Designing an antibody Fv against DNA gyrase subunit A

The target is DNA gyrase subunit A from Nocardioides, possibly just one domain of it. The site is a largely helical surface that mixes charged and nonpolar side chains.

Target sequence: MKNRNPEVGPEEDLQDALRQVHIYAAIAAAASDAHAILDVMLSAADPEAANRALVDRYAFTEVQAWAVMDLQFRRLTAMDRAKIEQRRHELGERVKDLERQLGRA

Starting Fv, heavy chain (HC) then light chain (LC): VH: EVQLVESGPGLVKPSETLSLTCTVSRFSNDLYYWTWIRQPPGKGLEWIGGIFNDGFTSYSSWAKSRVTISVDTSKNQFSLKLSSVTAADTAVYYCARLNFGLSRSGLFIGLWGQGTLVTVSS VL: DIQMTQSPSSLSASVGDRVTITCQSIKSSSIKFSGWYQQKPGKAPKLLIYEVSKLQSGVPSRFSGSGSGTDFTLTISSLQPEDFATYYCAGFDYSSREFTFGQGTKVEIK

Here is the predicted structure of the unmutated complex.
Amino acid sequence: MKNRNPEVGPEEDLQDALRQVHIYAAIAAAASDAHAILDVMLSAADPEAANRALVDRYAFTEVQAWAVMDLQFRRLTAMDRAKIEQRRHELGERVKDLERQLGRA
Amino acid sequence: EVQLVESGPGLVKPSETLSLTCTVSRFSNDLYYWTWIRQPPGKGLEWIGGIFNDGFTSYSSWAKSRVTISVDTSKNQFSLKLSSVTAADTAVYYCARLNFGLSRSGLFIGLWGQGTLVTVSS
Amino acid sequence: DIQMTQSPSSLSASVGDRVTITCQSIKSSSIKFSGWYQQKPGKAPKLLIYEVSKLQSGVPSRFSGSGSGTDFTLTISSLQPEDFATYYCAGFDYSSREFTFGQGTKVEIK
Repeated sequence: MKNRNPEVGPEEDLQDALRQVHIYAAIAAAASDAHAILDVMLSAADPEAANRALVDRYAFTEVQAWAVMDLQFRRLTAMDRAKIEQRRHELGERVKDLERQLGRA
Repeated sequence: EVQLVESGPGLVKPSETLSLTCTVSRFSNDLYYWTWIRQPPGKGLEWIGGIFNDGFTSYSSWAKSRVTISVDTSKNQFSLKLSSVTAADTAVYYCARLNFGLSRSGLFIGLWGQGTLVTVSS
Repeated sequence: DIQMTQSPSSLSASVGDRVTITCQSIKSSSIKFSGWYQQKPGKAPKLLIYEVSKLQSGVPSRFSGSGSGTDFTLTISSLQPEDFATYYCAGFDYSSREFTFGQGTKVEIK
């Protein structure tokens, strides 16, 4: 059984939510600009070059660019794009709630 | 907090399929990578494979021919099936959740299940 | 699969000693270091260090991580009795989505 420190649980939750917000910001941007994302991919010689091009063009971090490159095409439907935006909003609200719990609001 | 618990038969006969389920106390639609790891007795940790919430899978090279990992978000579960087992597949099996890093790091395992021993024996 | 090579495979040390464990990967822009994990007999592994040098909650400050590129180090500044365990590094390849542990380093009491 893994050991956990209950006193730092909300802080770990906040850091996890912040990481998710970071990734979803890129996923949402990519989903709303999918033709341009595809053009970058098709122009790149290999995945490492595509990563660099996405970082340069969108000011993504390397982690964000890899997440965008892994985005399944099925998530580009109108329904799934809406789910991405909804989840992005929910994660933002979760960060605010966790910050209040930690006395940082 | 999120907790992971492995379940399934502890004994599997040779040539049959090992089947395990990981129950997640709070399954989210966020981008996590859900993974299975095993540890044969007295040996090191061996990554088996994983699945993103959206169903994309990746497997280690030895696992590709025999392993299927699936997710069922409605049941807060993801699963491992390993076919054609032999004694070499005897191990403690862990489910785990990989988190994305924010900086120079790759994904890291922030949450582990407790592990379940699966013995392959007649 | 990517390879993470740890050194040494085992070591013996006394309480109070400074312990250093190294981990090496192949060079690639898609391969990133995952972290350091500790495992005691009969227990699940636990995360010690992530993002190269960040300590997980509840991990004592005597643990530290460093490194860049392909070379990473776990240091225990003053070994304590509860630190006798096996330590694993790990890496993740974003391109192939493959995760790999090093072979482990067993830290034993001298």

Numbering runs sequentially along each chain, and residues marked HC or LC belong to the binder. Every structure and outcome here is computed, with nothing measured. Each design is built on and compared with the incumbent, the best so far. The first incumbent is the starting Fv, which cannot be placed reliably on the target.

1. Could you assess whether HC D54K and HC F56W, both in CDR-H2, make a better or a worse binder? A worse one, by prediction. The pair reverses a charge and enlarges an aromatic ring, but neither design docks convincingly, so contacts cannot explain the loss. The incumbent stays.

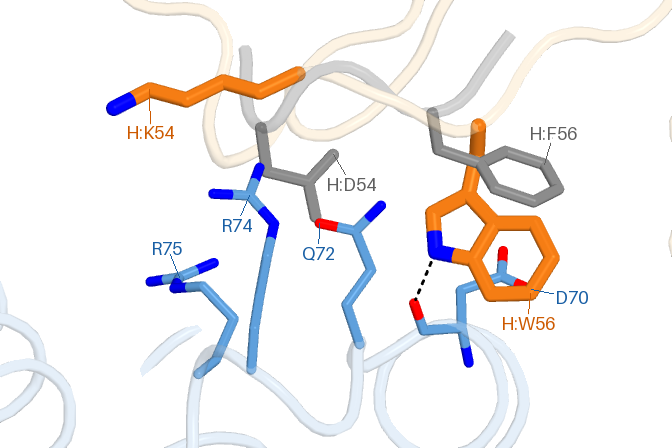
HC D54K and HC F56W near the target's D70, Q72, R74 and R75, with old side chains gray, new ones orange and target residues blue. In every panel, a dashed line is a polar contact in that particular model; the text counts only contacts that most of the models share.

2. Will HC F108V in CDR-H3 and LC S57G in CDR-L2 let the binder engage the target more strongly? No, less strongly, the model predicts. One mutation removes a ring and the other a hydroxyl. With placement still uncertain, neither can be singled out, and both are dropped.

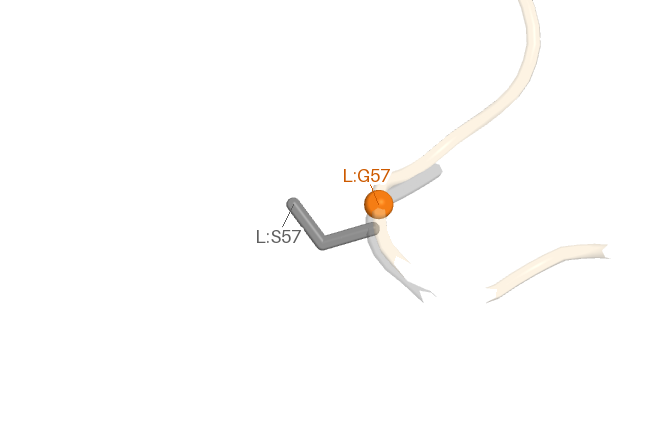
LC S57G, with the old binder laid onto the new pose and no target residue close enough to draw.

3. Consider HC F108Y alone. Does it raise, lower or preserve predicted binding? It lowers it. Tyrosine keeps the ring and adds a hydroxyl, which may be unwelcome here, though there is no dependable pose to show why. HC F108 remains.

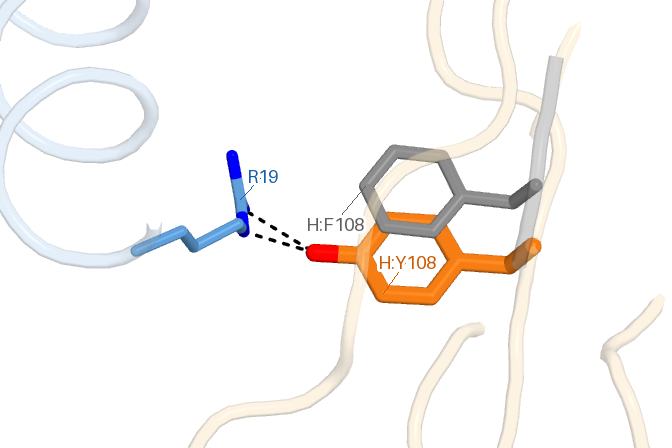
HC F108Y beside the target's R19.

4. Would LC S95G, in CDR-L3, hurt how this binder sticks to the target? No, the model expects no real effect. The serine has no trustworthy placement to compare, and the glycine, lacking a side chain, makes no consistent contact. The starting design remains the incumbent.

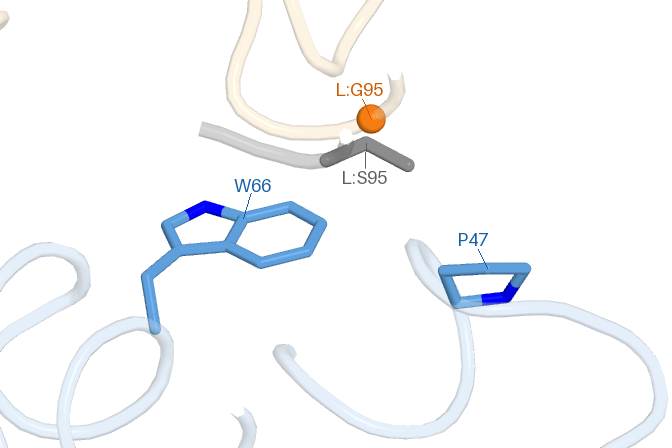
LC S95G near the target's P47 and W66.

5. Suppose HC L31I in CDR-H1 and HC L102F in CDR-H3 were present. Would the binder become poorer? No, it is predicted to be better. Where placement was uncertain, HC I31 now rests against the target's Y24 and hydrogen-bonds through its backbone to Q20. HC F102 lies against the target's L18, R19 and H22, a plausible seat for a broad, flat ring. This design cannot divide the credit, and both mutations enter the new incumbent.

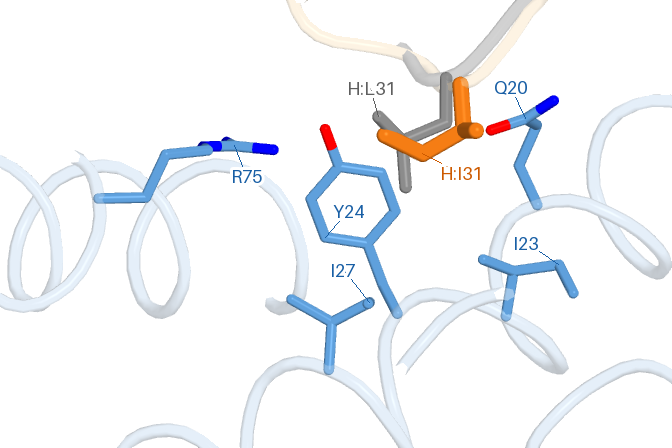
HC L31I among the target's Q20, I23, Y24, I27 and R75.

6. How does HC R104S, in CDR-H3, change binding? It boosts predicted binding. The arginine has no lasting contact, whereas the serine nestles against the target's E62. An opposite charge might seem the natural partner for glutamate, but a short side chain probably fits this stretch of loop more easily. HC S104 is carried forward.

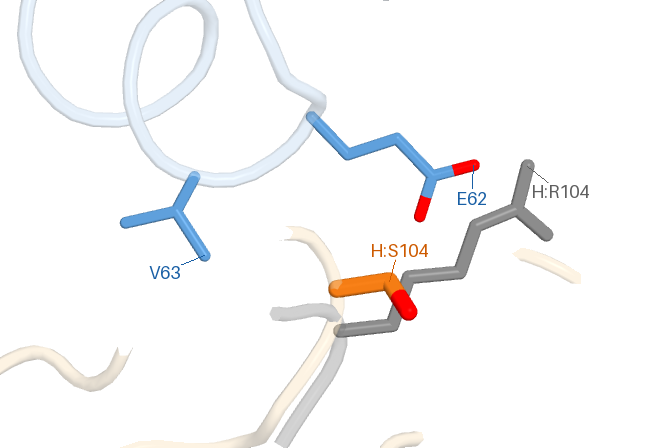
HC R104S beside the target's E62 and V63.

7. Do HC G101M and HC S104H, both in CDR-H3, make a better or a worse binder? A far worse one, by prediction. In the incumbent, HC G101 just grazes the target's R19 and V63, and HC S104 sits against E62. With both enlarged, the model no longer places the binder reliably. Crowding is a reasonable guess, though either mutation could be responsible. Neither is kept.

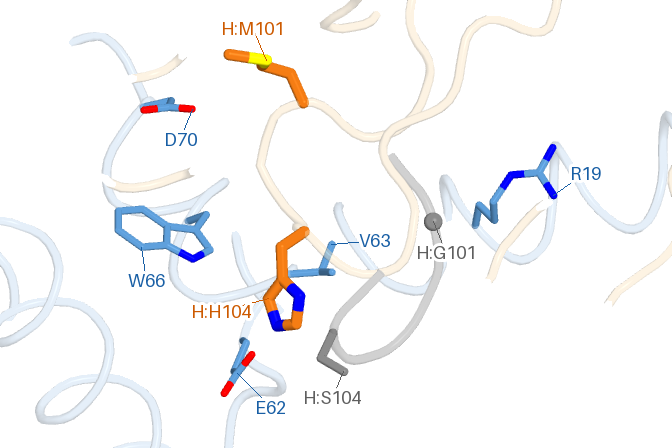
HC S104H and HC G101M, laid onto the earlier design's pose, with the target's R19, E62, V63, W66 and D70.

8. Will HC N99F in CDR-H3 and LC S30Y in CDR-L1 strengthen the binder's hold? No, the predicted hold is much weaker. Beforehand, HC N99 hydrogen-bonds to the target's D16, while LC S30 touches and hydrogen-bonds to E48. Afterward there is no convincing pose. Small hydrogen-bond donors suit these acidic partners, and large rings may not fit in their place, but the two effects cannot be separated. The incumbent stands.

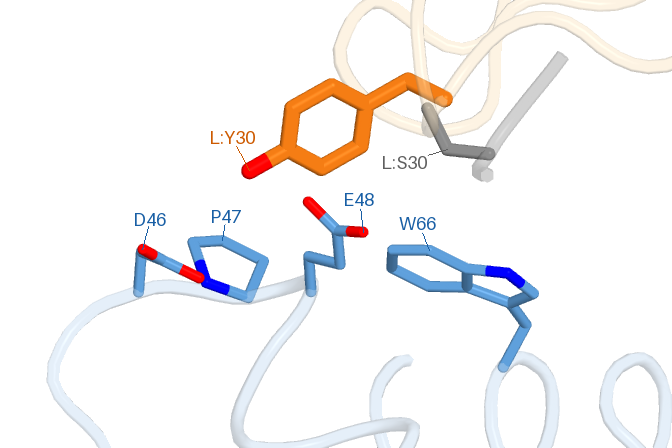
LC S30Y near the target's D46, P47, E48 and W66.

9. Consider HC F100Y, in CDR-H3. Does it raise, lower or preserve predicted binding? It raises it greatly. The phenylalanine touches the target's I23, V63 and A67, with a backbone hydrogen bond to R19. The tyrosine keeps only I23 and A67 from that set, but adds a hydrogen bond to D70. Elsewhere, HC S103 forms a backbone-to-backbone bond with the target's E62, and framework residue LC Y50 hydrogen-bonds to R19. A ring with a polar tip seems to suit a nonpolar patch edged by an acid. This design becomes the incumbent.

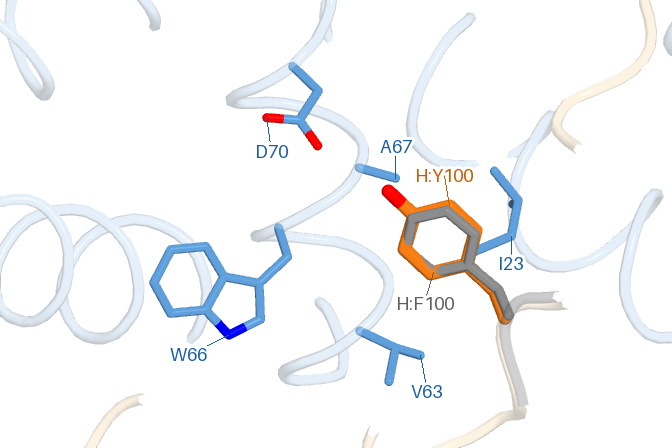
HC F100Y with the target's I23, V63, W66, A67 and D70.

10. Would HC D54N in CDR-H2 and LC S29N in CDR-L1 hurt binding? No, they are predicted to help. HC N54 still leans on the target's Q72, without the aspartate's backbone hydrogen bond, while LC N29 gives up the serine's contact with E48. LC Y94 gains packing and a hydrogen bond with the target's D70. However, HC I31, HC S104 and LC S30 lose their packing against the target's Y24, E62 and E48, respectively. Removing a negative charge near the target's D70 might help, but these mixed changes do not clearly explain the gain. Both mutations are kept.

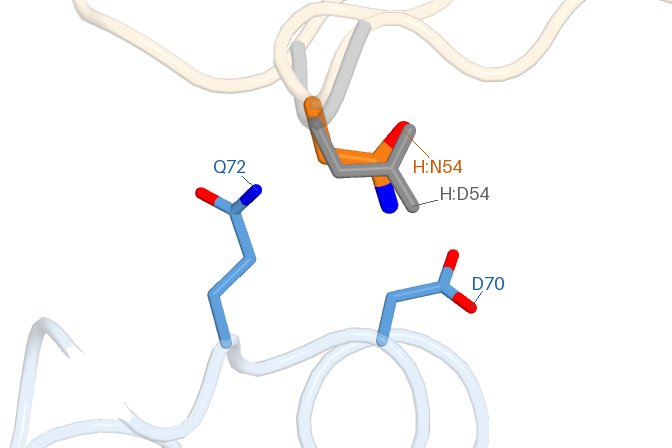
HC D54N beside the target's D70 and Q72.

11. Suppose HC D30E in CDR-H1 and HC Y100I in CDR-H3 were present. Would the binder become poorer? Yes, far poorer in the model. HC D30 touches the target's Q20 and forms a salt bridge with R87, whereas the longer glutamate only brushes Y24. HC I100 touches the target's I23 and V63, just as the tyrosine does in this incumbent. Although HC I31 regains the target's Y24, backbone bonds vanish from HC F102 to T61 and from HC S103 to E62 and V63. The lost salt bridge, a shifted CDR-H3 or both may be to blame. The pair is discarded.

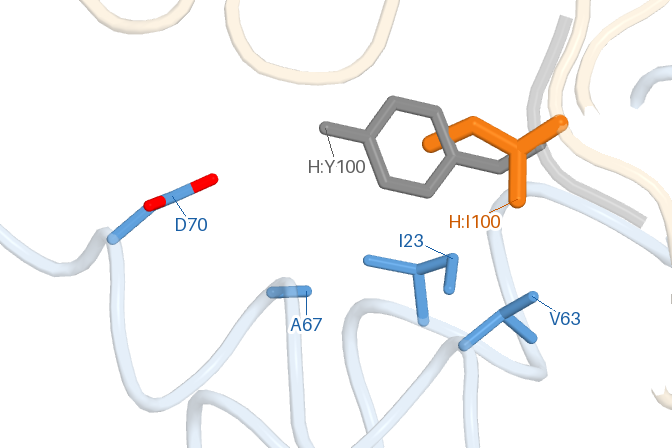
HC Y100I with the target's I23, V63, A67 and D70.

12. How does LC S95A, in CDR-L3, change binding? It leaves predicted binding about as it is. Serine and alanine both rest against the target's W66, so the hydroxyl appears dispensable, in keeping with the earlier tolerance of glycine. The incumbent keeps its serine.

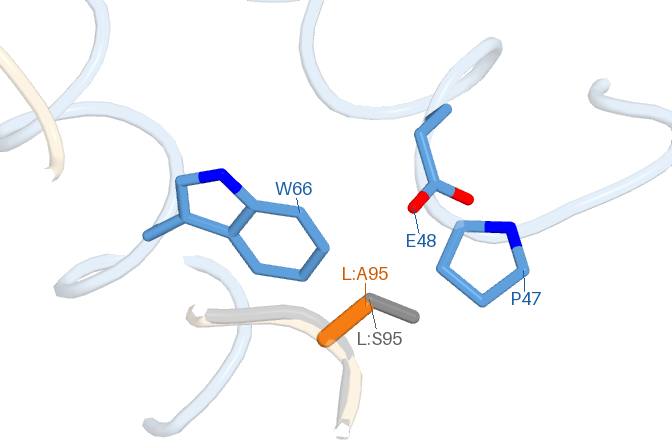
LC S95A near the target's P47, E48 and W66.

13. Could you judge whether HC F102L, restoring the original CDR-H3 residue, makes a better or a worse binder? A far worse one, the model predicts. Leucine keeps the packing on the target's R19 and H22 and the backbone bond to H22, but loses L18 and the backbone bond to T61. HC S103 also lets go of the target's E62 and V63, and LC Y50 of R19. New hydrogen bonds from HC N54 to the target's D70 and Q72 do not appear to compensate. This lone mutation suggests that the ring both fills its site and positions the neighboring backbone. HC F102 stays.

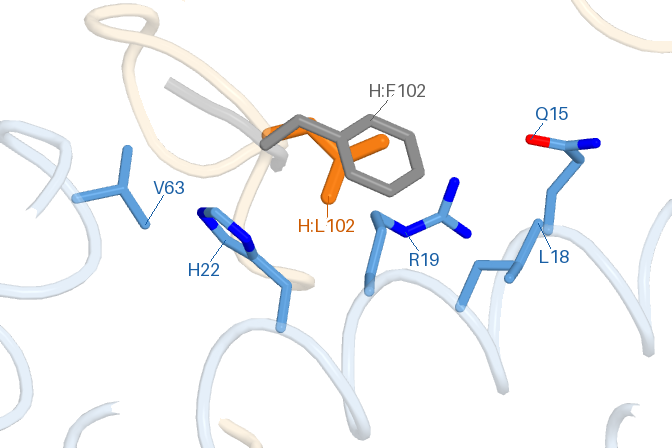
HC F102L among the target's Q15, L18, R19, H22 and V63.

14. Will HC Y32L, in CDR-H1, let the binder engage more strongly? No, much less strongly, by prediction. The tyrosine lies against the target's D16 and Q20 and hydrogen-bonds to D16. Leucine makes no stable contact, and neighboring HC I31 loses its backbone bond to the target's Q20. This polar patch probably calls for the reach and hydroxyl that leucine lacks. The incumbent is unchanged.

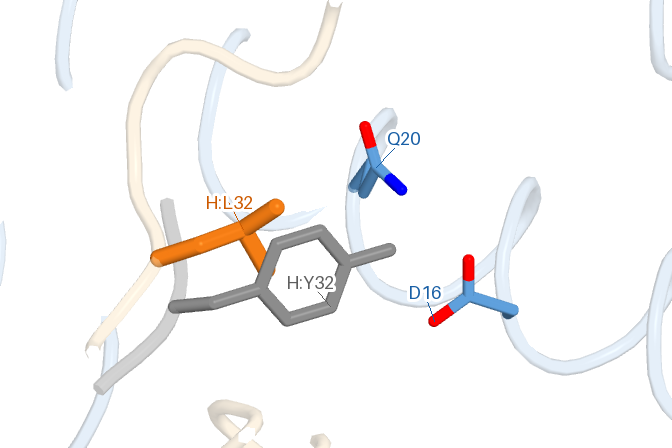
HC Y32L beside the target's D16 and Q20.

15. Consider HC S105L, in CDR-H3. Does it raise, lower or preserve predicted binding? It lowers it sharply. The serine touches the target's E62 and W66 and bonds to E62 through both side chain and backbone. Leucine adds contact with V63 but forfeits those bonds. HC S103 loses its backbone pairing with the target's E62 and V63, and LC K32 its salt bridge to E62, although HC N54 gains a backbone bond to Q72. Extra nonpolar contact seems a poor trade for this polar network, and the serine is retained.

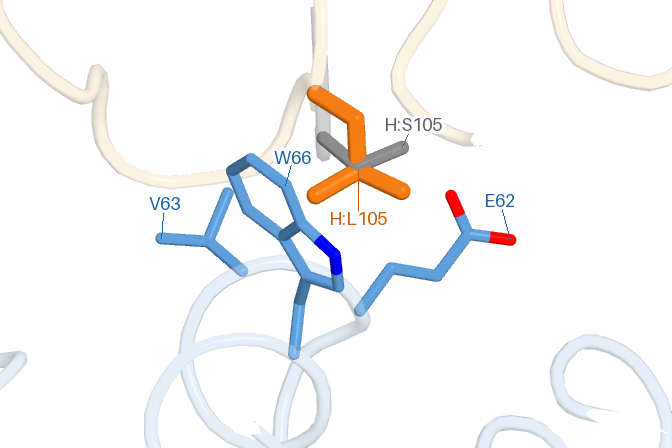
HC S105L with the target's E62, V63 and W66.

The best design overall is design 10, carrying HC L31I, D54N, F100Y, L102F and R104S, plus LC S29N. It is predicted to bind far better than the start, with a confidently modeled interface.

Final sequence: VH: EVQLVESGPGLVKPSETLSLTCTVSRFSNDIYYWTWIRQPPGKGLEWIGGIFNNGFTSYSSWAKSRVTISVDTSKNQFSLKLSSVTAADTAVYYCARLNYGFSSSGLFIGLWGQGTLVTVSS VL: DIQMTQSPSSLSASVGDRVTITCQSIKSNSIKFSGWYQQKPGKAPKLLIYEVSKLQSGVPSRFSGSGSGTDFTLTISSLQPEDFATYYCAGFDYSSREFTFGQGTKVEIK

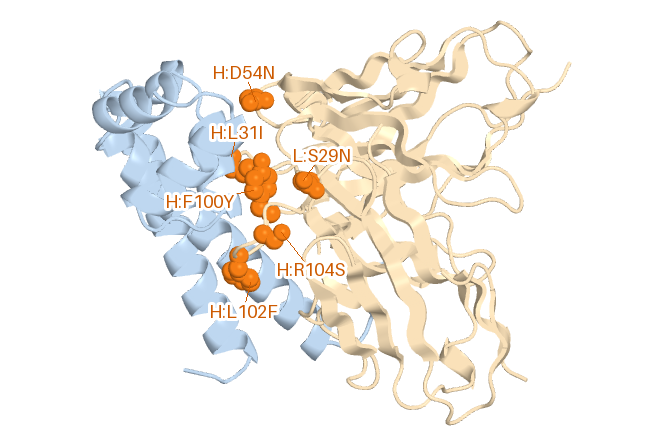
The final complex, with the target pale blue, the binder pale orange and side chains that differ from the start as orange spheres.

For this target, the predictions favor an interface centered on CDR-H3. They favor phenylalanine at HC 102, against the target's L18, R19 and H22, and tyrosine at HC 100, against I23 and V63, although that tyrosine's bond to D70 does not persist. Serines suit HC 104 and HC 105, apparently letting HC S103 pair with the backbone of the target's E62 and V63. In CDR-H1, tyrosine at HC 32 suits the target's D16 and Q20.

Supporting contacts, not tested singly, link HC D30 to the target's R87, HC I31 to I23 and I27, HC R97 to D16, LC K32 to E62, and LC Y94 and LC R97 to D70. LC 95 tolerates the small residues tried.

The predictions argue against leucine at HC 32, 102 or 105, arginine at HC 104 and tyrosine at HC 108. Less certainly, because those mutations come in pairs, they discourage bulk at HC 99, HC 101 and LC 30. Above all, they favor side chains that preserve the hydrogen bonds between CDR-H3 and the target's T61 to V63.